# Designing an antibody Fv against a bacterial plasmid stabilization protein

The target is a bacterial plasmid stabilization protein: MAQVRITDWCKSQKIPRLPTAMLPGFLKKLELLASDPFYGKPLRRDLARYRSVRLGRYRIVYRYQAETDTVWIVTVGIRKAGSRQDVYRELGRLLGGS

The starting Fv, numbered sequentially along each chain: VH: EVQLVQSGAEVKKPGASVKVSCKASGFTYLFSTFHWVRQRPGQGLEWIGWILTYSGRTMFDPKFQGKARITVDASISTAYLELSRLRSDDTAVYYCSRGLFNYWGQGTLVTVSS VL: AVVMTQTPLSLPVTLGQPASISCKSSQSLLESGGNLLLNWFQQRPGQSPKRLIYLGSDRLSGVPDRFSGSGSGTDFTLKISRVEAEDLGVYYCWQQLRPRITFGQGTKLEIK

Predicted starting complex, target first:
Amino acid sequence: MAQVRITDWCKSQKIPRLPTAMLPGFLKKLELLASDPFYGKPLRRDLARYRSVRLGRYRIVYRYQAETDTVWIVTVGIRKAGSRQDVYRELGRLLGGS
Amino acid sequence: EVQLVQSGAEVKKPGASVKVSCKASGFTYLFSTFHWVRQRPGQGLEWIGWILTYSGRTMFDPKFQGKARITVDASISTAYLELSRLRSDDTAVYYCSRGLFNYWGQGTLVTVSS
Amino acid sequence: AVVMTQTPLSLPVTLGQPASISCKSSQSLLESGGNLLLNWFQQRPGQSPKRLIYLGSDRLSGVPDRFSGSGSGTDFTLKISRVEAEDLGVYYCWQQLRPRITFGQGTKLEIK
Repeated sequence: MAQVRITDWCKSQKIPRLPTAMLPGFLKKLELLASDPFYGKPLRRDLARYRSVRLGRYRIVYRYQAETDTVWIVTVGIRKAGSRQDVYRELGRLLGGS
Repeated sequence: EVQLVQSGAEVKKPGASVKVSCKASGFTYLFSTFHWVRQRPGQGLEWIGWILTYSGRTMFDPKFQGKARITVDASISTAYLELSRLRSDDTAVYYCSRGLFNYWGQGTLVTVSS
Repeated sequence: AVVMTQTPLSLPVTLGQPASISCKSSQSLLESGGNLLLNWFQQRPGQSPKRLIYLGSDRLSGVPDRFSGSGSGTDFTLKISRVEAEDLGVYYCWQQLRPRITFGQGTKLEIK
């Protein structure tokens, strides 16, 4: 239903690090998001603009831009609560910048 | 810039099948969905189903399950709707649409008469 | 299945006067992020439908501000503050909560 795009940062920094075995499932999830942009869980607090979908131990983080009918894939990373490598903590640092 | 061009009008007898095409142009998106929607004379819109272009996965309204078949040929950017066992009450304009109904084809009139 | 019910099915109007169209869903359209997954189409005579309102109340670009959408959970309203001739046609609500799409029956807006 929606078009699906991947941010330049995600394309350069995250997609190359995704294991090849995960790629078919990753693409299936992107197709799911095209048909149902609200499928993912909304994130909280300063990440409230974003949603996530589970892919095994990974999370695909995206934002739906409803006026243009576009799903933007922002990052994909491992969910490790309490870790600096945690996908949500990394996203928070990326958005906070400071 | 996105255009959906559908095949021409069809006249069929009861019991026959019809296949309507919908060619998309101007697309560069990684994934998208085609919908098929019909509108019988003087009536409202009825959603038939959708197809996901990457996987070919489909979903249908229950009243079209087993009656409608939706396919896509990605090499020519074309989706198809096939209806079987046509009855006179299948006479309608059949629309293809894409995205969250952001783009609509011009419609294809299918007339089923004995 | 989410059933969408519109009232009235036919709405006679006088140009320059307000119009109000009701849509009810059999299930709440409020998703976990707080969005109302209710949309409206406009179909002018002889034309394909086009999107009008999304997320219950947001107008697409180019839609005049005389159109407003509102609602909560299962009850939704499309209002036109002053009807113009170009507004005549059929209006449909539809839900985006479930992958299987369902439309309302349509409300025909026509001159008295």

Every structure and binding effect here comes from computation, with none measured in the lab.

## Design 1: VH Leu52Ile / VL Asn35Asp

We begin with VH Leu52Ile/VL Asn35Asp, which scores far below its parent, the starting Fv. Originally, VH Leu52 in CDR-H2 rests against target Glu31, and VL Asn35 in CDR-L1 against target Phe38. The mutant has no reliable placement on the target. Branching near the backbone or a charge beside an aromatic ring could be responsible, and we keep neither.

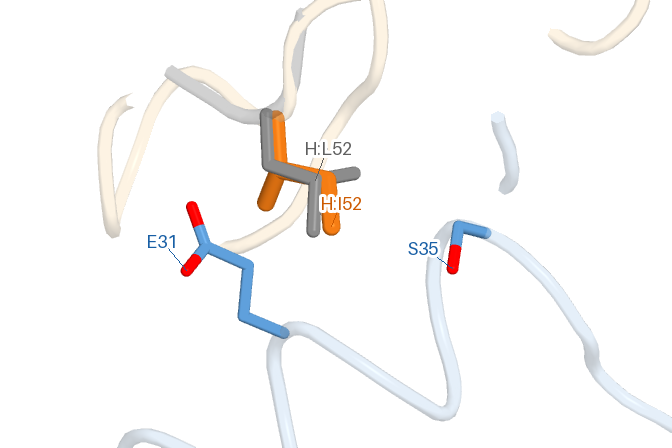
VH Leu52Ile, overlaid on the parent's pose near target Glu31 and Ser35, with the old side chain gray, the new one orange and target residues blue. These views use one predicted model apiece and draw its polar contacts as dashes; the text counts only contacts that most of the models share.

## Design 2: VL Ser32Ala / VL Tyr54His

With VL Ser32Ala/Tyr54His, the design scores about level with the parent. Alanine touches target Pro42 just as serine does, so that hydroxyl seems dispensable. At framework position 54, the smaller histidine keeps target Ala66 but loses Glu67, while VH Thr33 lets go of target Met1. The parent stays.

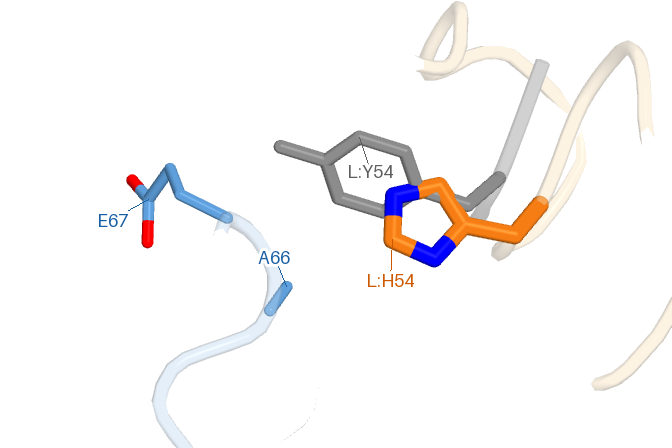
VL Tyr54His beside target Ala66 and Glu67.

## Design 3: VH Thr53Ile / VH Tyr54Arg

Next comes VH Thr53Ile/Tyr54Arg, and the modelled interface improves. In CDR-H2, Tyr54 lies against target Glu31 and hydrogen-bonds to it through the backbone. Arginine instead forms a salt bridge with that glutamate and also reaches target Leu27. Thr53 only grazes Glu31, and Ile53 makes no lasting contact.

Nearby, VH Tyr29 gains packing and a hydrogen bond with target Arg5, and VH Phe31 pairs backbones with target Val4. Charge complementarity is a plausible explanation, though isoleucine may help shape the loop. Both mutations enter the new parent.

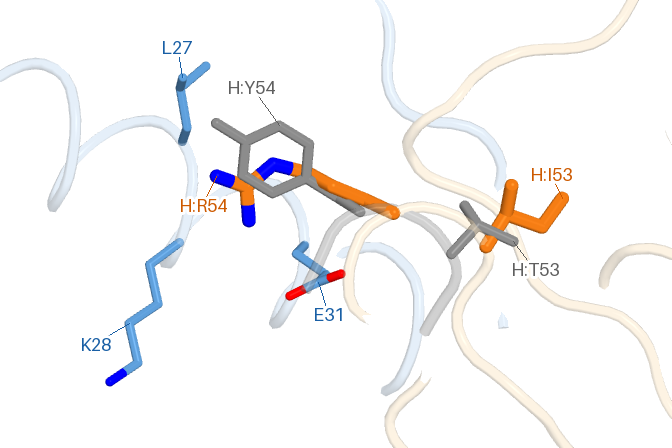
VH Tyr54Arg and Thr53Ile with target Leu27, Lys28 and Glu31.

## Design 4: VH Ser55Tyr / VL Ser32Met

VH Ser55Tyr/VL Ser32Met scores below the parent. VH Ser55 hydrogen-bonds to target Glu31 through both side chain and backbone, whereas tyrosine merely leans on it. Neighboring VH Arg54 loses its packing on target Leu27 and Glu31, which suggests crowding. VL Met32 keeps the contact with target Pro42 and adds none. We discard the pair.

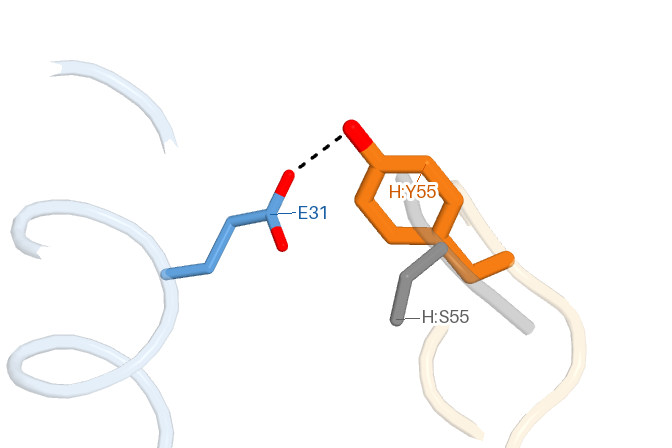
VH Ser55Tyr next to target Glu31.

## Design 5: VH Phe31Met / VH Ser55Lys

Under VH Phe31Met/Ser55Lys, the modelled interface deteriorates sharply. The parent's Phe31, in CDR-H1, sits among target Val4, Leu27, Leu30 and Glu31, while Ser55 hydrogen-bonds to that glutamate. The mutant finds no convincing binding mode. A flexible methionine may replace the ring poorly, and lysine, despite its complementary charge, may not fit where serine does. The parent stands.

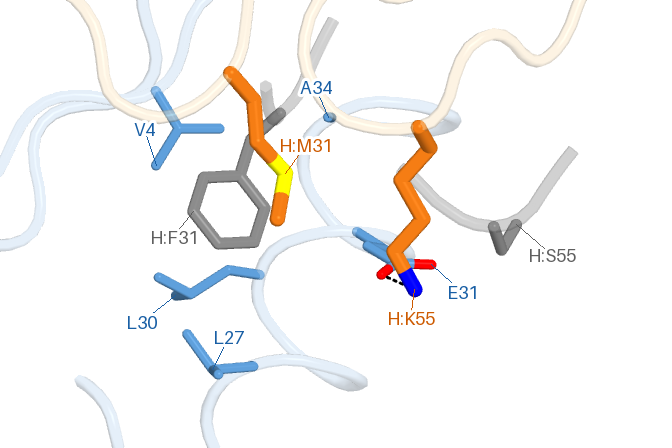
VH Phe31Met and Ser55Lys with target Val4, Leu27, Leu30, Glu31 and Ala34.

## Design 6: VH Trp50Met / VH Ser55Tyr

VH Trp50Met/Ser55Tyr scores far below the parent and is dropped. In the parent, Trp50 of CDR-H2 covers target Met1 and Ser35, and Ser55 bonds to target Glu31. Now the binding position becomes uncertain. Since Tyr55 still allows a defined complex in design 4, losing the broad indole probably adds to the damage.

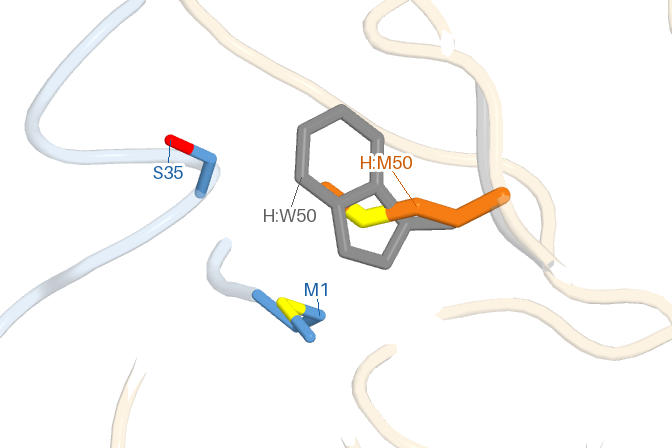
VH Trp50Met, overlaid on the parent's pose, with target Met1 and Ser35.

## Design 7: VH Leu52Tyr / VL Leu60Asn

For VH Leu52Tyr/VL Leu60Asn, the modelled interface deteriorates badly. VH Leu52 ordinarily meets target Glu31, and VL Leu60 in CDR-L2 just brushes target Glu67. No dependable complex emerges after the change. Together with design 1, this hints that VH position 52 is particular about shape, although both designs carry a second mutation. Both leucines stay.

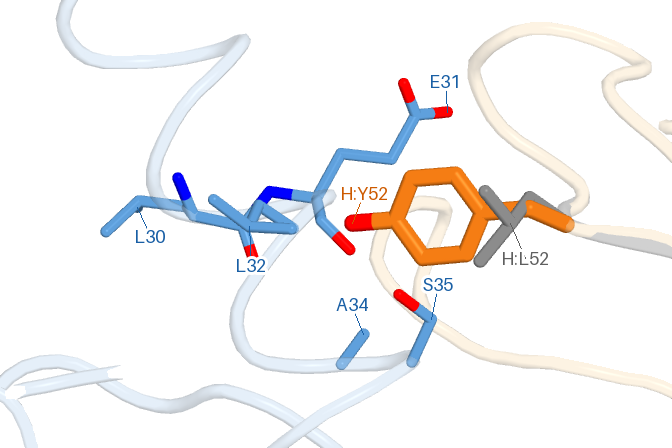
VH Leu52Tyr, overlaid on the parent's pose, near target Leu30, Glu31, Leu32, Ala34 and Ser35.

## Design 8: VH Gly99Asp / VL Tyr54Phe

The pair VH Gly99Asp/VL Tyr54Phe scores above the parent. Locally, little happens. VL Phe54 covers target Ala66 and Glu67 as tyrosine does, and VH position 99 in CDR-H3 trades faint contacts with target Met1 and Asp69 for faint ones with Gln3 and Thr68.

The Fv, however, shifts on the target. VH Leu30 takes over the backbone hydrogen bond to target Val4 from VH Phe31 and packs against that valine. Phe31 leaves target Leu27 and gains Ala34, and VH Ser32 loses its packing on target Gln3. The gain may come from this reseating, which we cannot assign to either mutation. This becomes the parent.

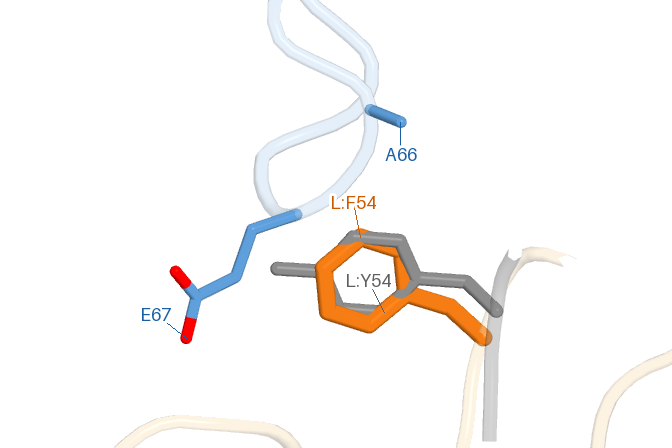
VL Tyr54Phe against target Ala66 and Glu67.

## Design 9: VH Leu30Met / VL Phe54Tyr

With VH Leu30Met/VL Phe54Tyr, the modelled interface improves. VH Met30 preserves the backbone bond and packing with target Val4, and extends to target Ile6 and Leu30. Its longer, unbranched chain seems suited to this hydrophobic patch between strand and helix.

The restored VL Tyr54 keeps target Ala66 and Glu67. Elsewhere, VL Glu31 gains a salt bridge to target Arg51, and the antibody's own VL Arg51 hydrogen-bonds to the backbone of target Ala66. Either mutation may contribute, and we carry both forward.

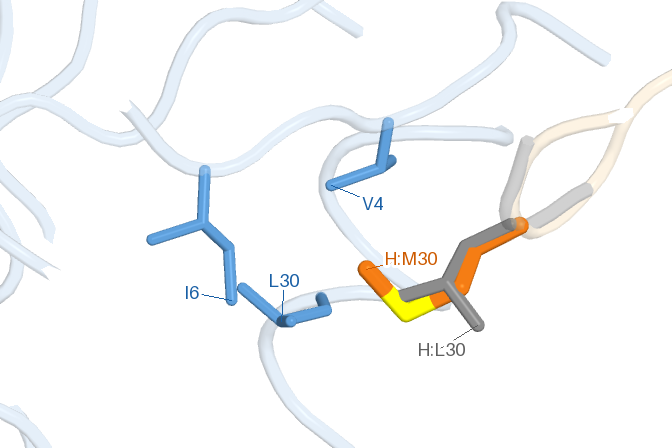
VH Leu30Met with target Val4, Ile6 and Leu30.

## Design 10: VH Tyr29Val / VH Ser32Tyr

VH Tyr29Val/Ser32Tyr scores far below the parent. Valine still touches target Gln3 and Arg5, but Tyr32 gives up serine's hydrogen bond to Gln3 and only skims target Ala2. Between the mutations, VH Met30 loses its hold on target Val4 and Ile6, and the backbone bond returns to VH Phe31. CDR-H1 seems to slip along the strand, and regained CDR-H2 contacts with target Glu31 do not compensate. We keep the parent.

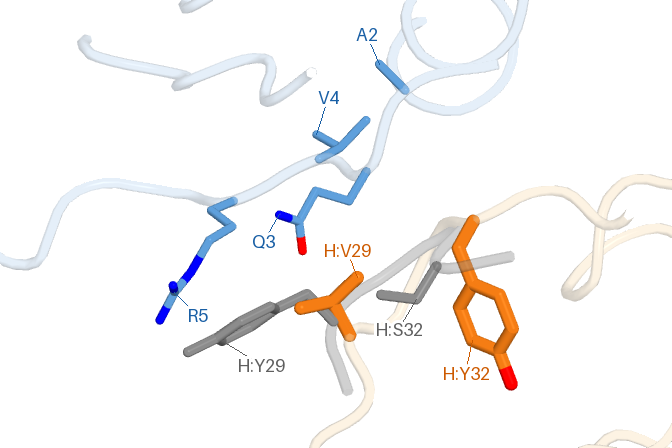
VH Tyr29Val and Ser32Tyr along target Ala2, Gln3, Val4 and Arg5.

## Design 11: VH Met30Phe / VH Thr33Val

On making VH Met30Phe/Thr33Val, we see the modelled interface deteriorate steeply. The parent's Met30 fits against target Val4, Ile6 and Leu30, and its Thr33 touches target Met1. The mutant cannot be placed with confidence. A rigid ring may be too wide for methionine's space, or threonine's hydroxyl may support the loop. Neither change survives.

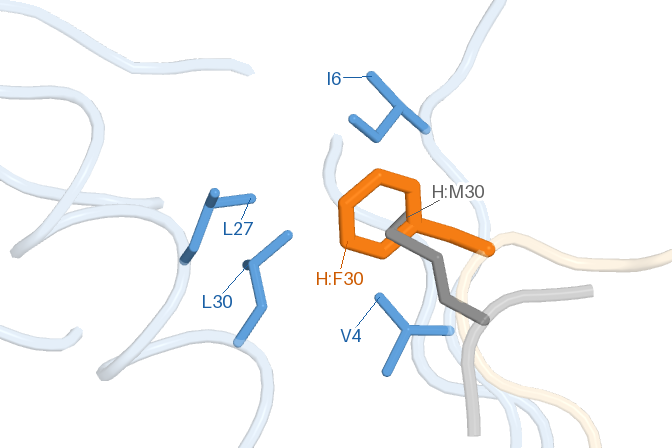
VH Met30Phe among target Val4, Ile6, Leu27 and Leu30.

## Design 12: VH Phe31Met / VL Ser61Asn

VH Phe31Met/VL Ser61Asn scores far below the parent and is set aside. VH Phe31 by now contacts target Met1, Val4, Leu30, Glu31 and Ala34, while the backbone of VL Ser61 in CDR-L2 bonds to target Glu67. The mutant's orientation is unresolved. As in design 5, methionine at VH position 31 accompanies a large loss, suggesting that hydrophobicity alone is insufficient there.

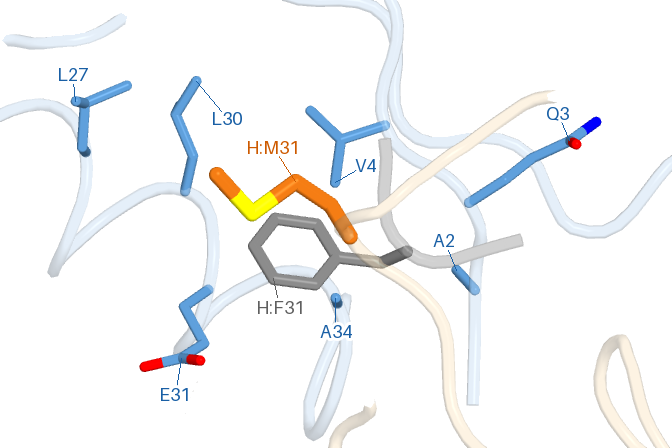
VH Phe31Met with target Ala2, Gln3, Val4, Leu27, Leu30, Glu31 and Ala34.

## Design 13: VH Phe31Glu / VL Tyr54Met

The modelled interface deteriorates severely with VH Phe31Glu/VL Tyr54Met. Two rings disappear, one from the patch around target Val4 and Leu30, the other from target Ala66 and Glu67, and no credible complex remains. Glutamate would put a charge among nonpolar side chains and near target Glu31, a likely cost, though the VL mutation may add to it. The parent is unchanged.

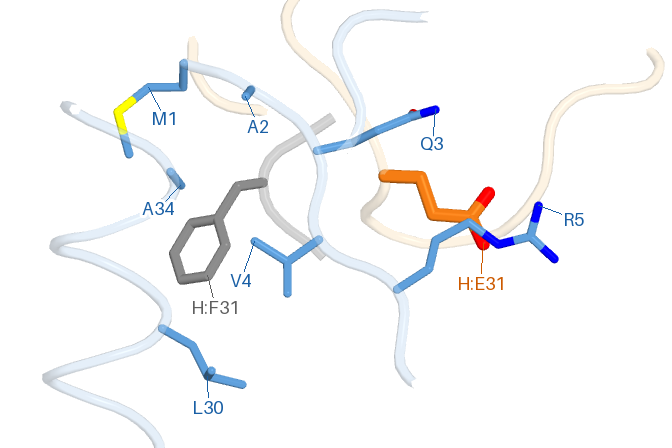
VH Phe31Glu, overlaid on the parent's pose, with target Met1 through Arg5, Leu30 and Ala34.

## Design 14: VH Phe34Tyr / VH Asp99Gly

VH Phe34Tyr/Asp99Gly scores far below the parent. Position 34 has no persistent target contact with either ring, and position 99 only grazes the target, near Asp69, before and after. Those contacts do not explain the drop. The effect may be indirect: VH Phe31 loses target Met1 and VL Arg98 loses its packing on target Ser35 and Pro37, even as CDR-H2 gains contacts with target Glu31. We retain Phe34 and Asp99.

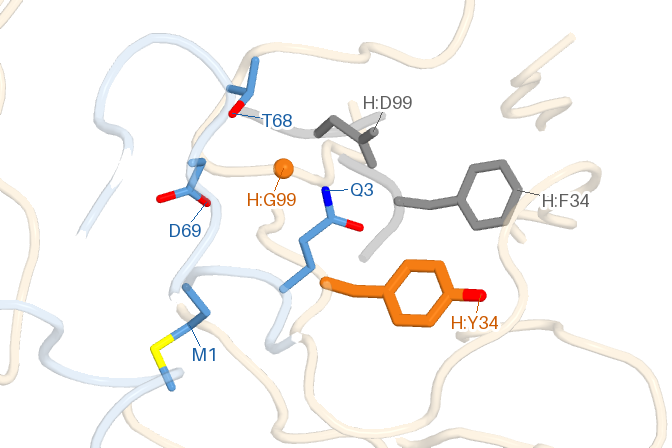
VH Asp99Gly and Phe34Tyr, with target Met1, Gln3, Thr68 and Asp69.

## Design 15: VL Glu31Ser / VL Arg98Gln

With VL Glu31Ser/Arg98Gln, the modelled interface deteriorates greatly. VL Glu31 packs against target Phe38 and pairs with target Arg51, while serine hardly reaches target Asp36. Arg98 in CDR-L3 lies across target Ser35 and Pro37, hydrogen-bonds to Tyr64 and forms a salt bridge with Asp69. Glutamine holds none of these.

VH Thr33 and Trp50 also release target Met1. Losing both charge pairs probably outweighs the new hydrogen bonds elsewhere, and the parent stays.

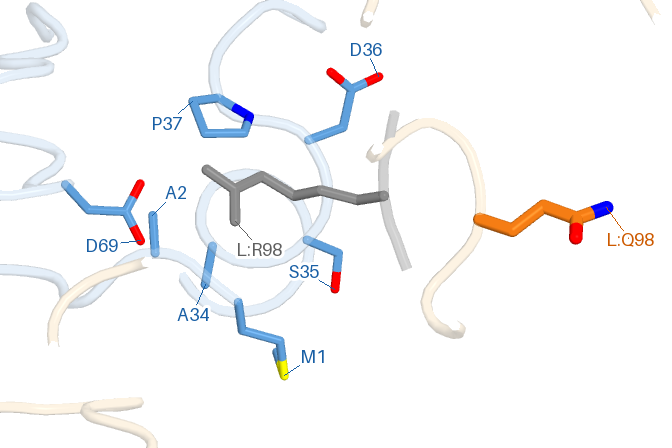
VL Arg98Gln with target Met1, Ala2, Ala34 through Pro37, and Asp69.

## Design 16: VL Asn35Tyr / VL Arg59Glu

VL Asn35Tyr/Arg59Glu scores far below the parent and is rejected. Asn35 sits against target Phe38, while Arg59 in CDR-L2 has no stable target contact. The mutant yields no trustworthy arrangement. Tyrosine may crowd Phe38, or the charge reversal may disfavor a loop that lies near target Glu67.

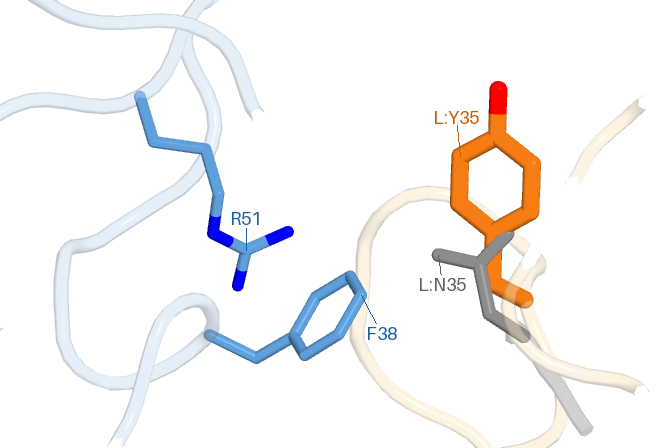
VL Asn35Tyr near target Phe38 and Arg51.

## The resulting Fv

Design 9 is the best overall, scoring far above the start with a confidently predicted interface. It carries VH Leu30Met/Thr53Ile/Tyr54Arg/Gly99Asp, and VL is back to its original sequence.

Here is the full Fv: VH: EVQLVQSGAEVKKPGASVKVSCKASGFTYMFSTFHWVRQRPGQGLEWIGWILIRSGRTMFDPKFQGKARITVDASISTAYLELSRLRSDDTAVYYCSRDLFNYWGQGTLVTVSS VL: AVVMTQTPLSLPVTLGQPASISCKSSQSLLESGGNLLLNWFQQRPGQSPKRLIYLGSDRLSGVPDRFSGSGSGTDFTLKISRVEAEDLGVYYCWQQLRPRITFGQGTKLEIK

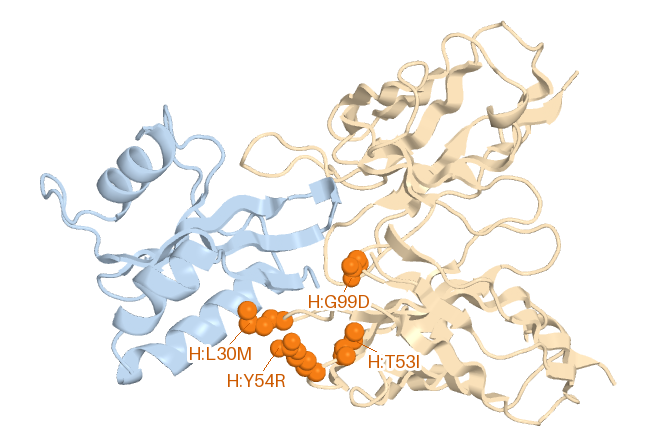
The whole final complex, with the target pale blue, the Fv pale orange and side chains that differ from the start as orange spheres.

## What this target wants from a binder

Because the mutations come in pairs, single-position preferences remain inferences. The predictions favor a CDR-H1 that pairs its backbone with target Val4 and fills the adjoining hydrophobic patch. That means a flexible methionine at VH 30, reaching target Ile6 and Leu30, and an aromatic phenylalanine at VH 31. VH Tyr29 and a small, polar Ser32 attend to target Gln3, while VH Thr33, Trp50 and Leu52 gather around target Met1.

Around that patch, the models favor complementary charges. VL Glu31 meets target Arg51, VL Arg98 meets target Asp69, and a CDR-H2 arginine meets target Glu31. That arginine is VH Arg54 in design 3 but VH Arg57 in the final complex. VL Asn35 and Leu37 flank target Phe38, and tyrosine or phenylalanine at VL 54 covers target Ala66 and Glu67.

The predictions argue against replacing VH Phe31, Trp50 or Leu52, putting large side chains at VH 32, VH 55 or VL 35, and neutralizing the two VL charges together. They also favor keeping VH Ile53, Phe34 and Asp99, which touch the target little or not at all but may help seat the loops that do.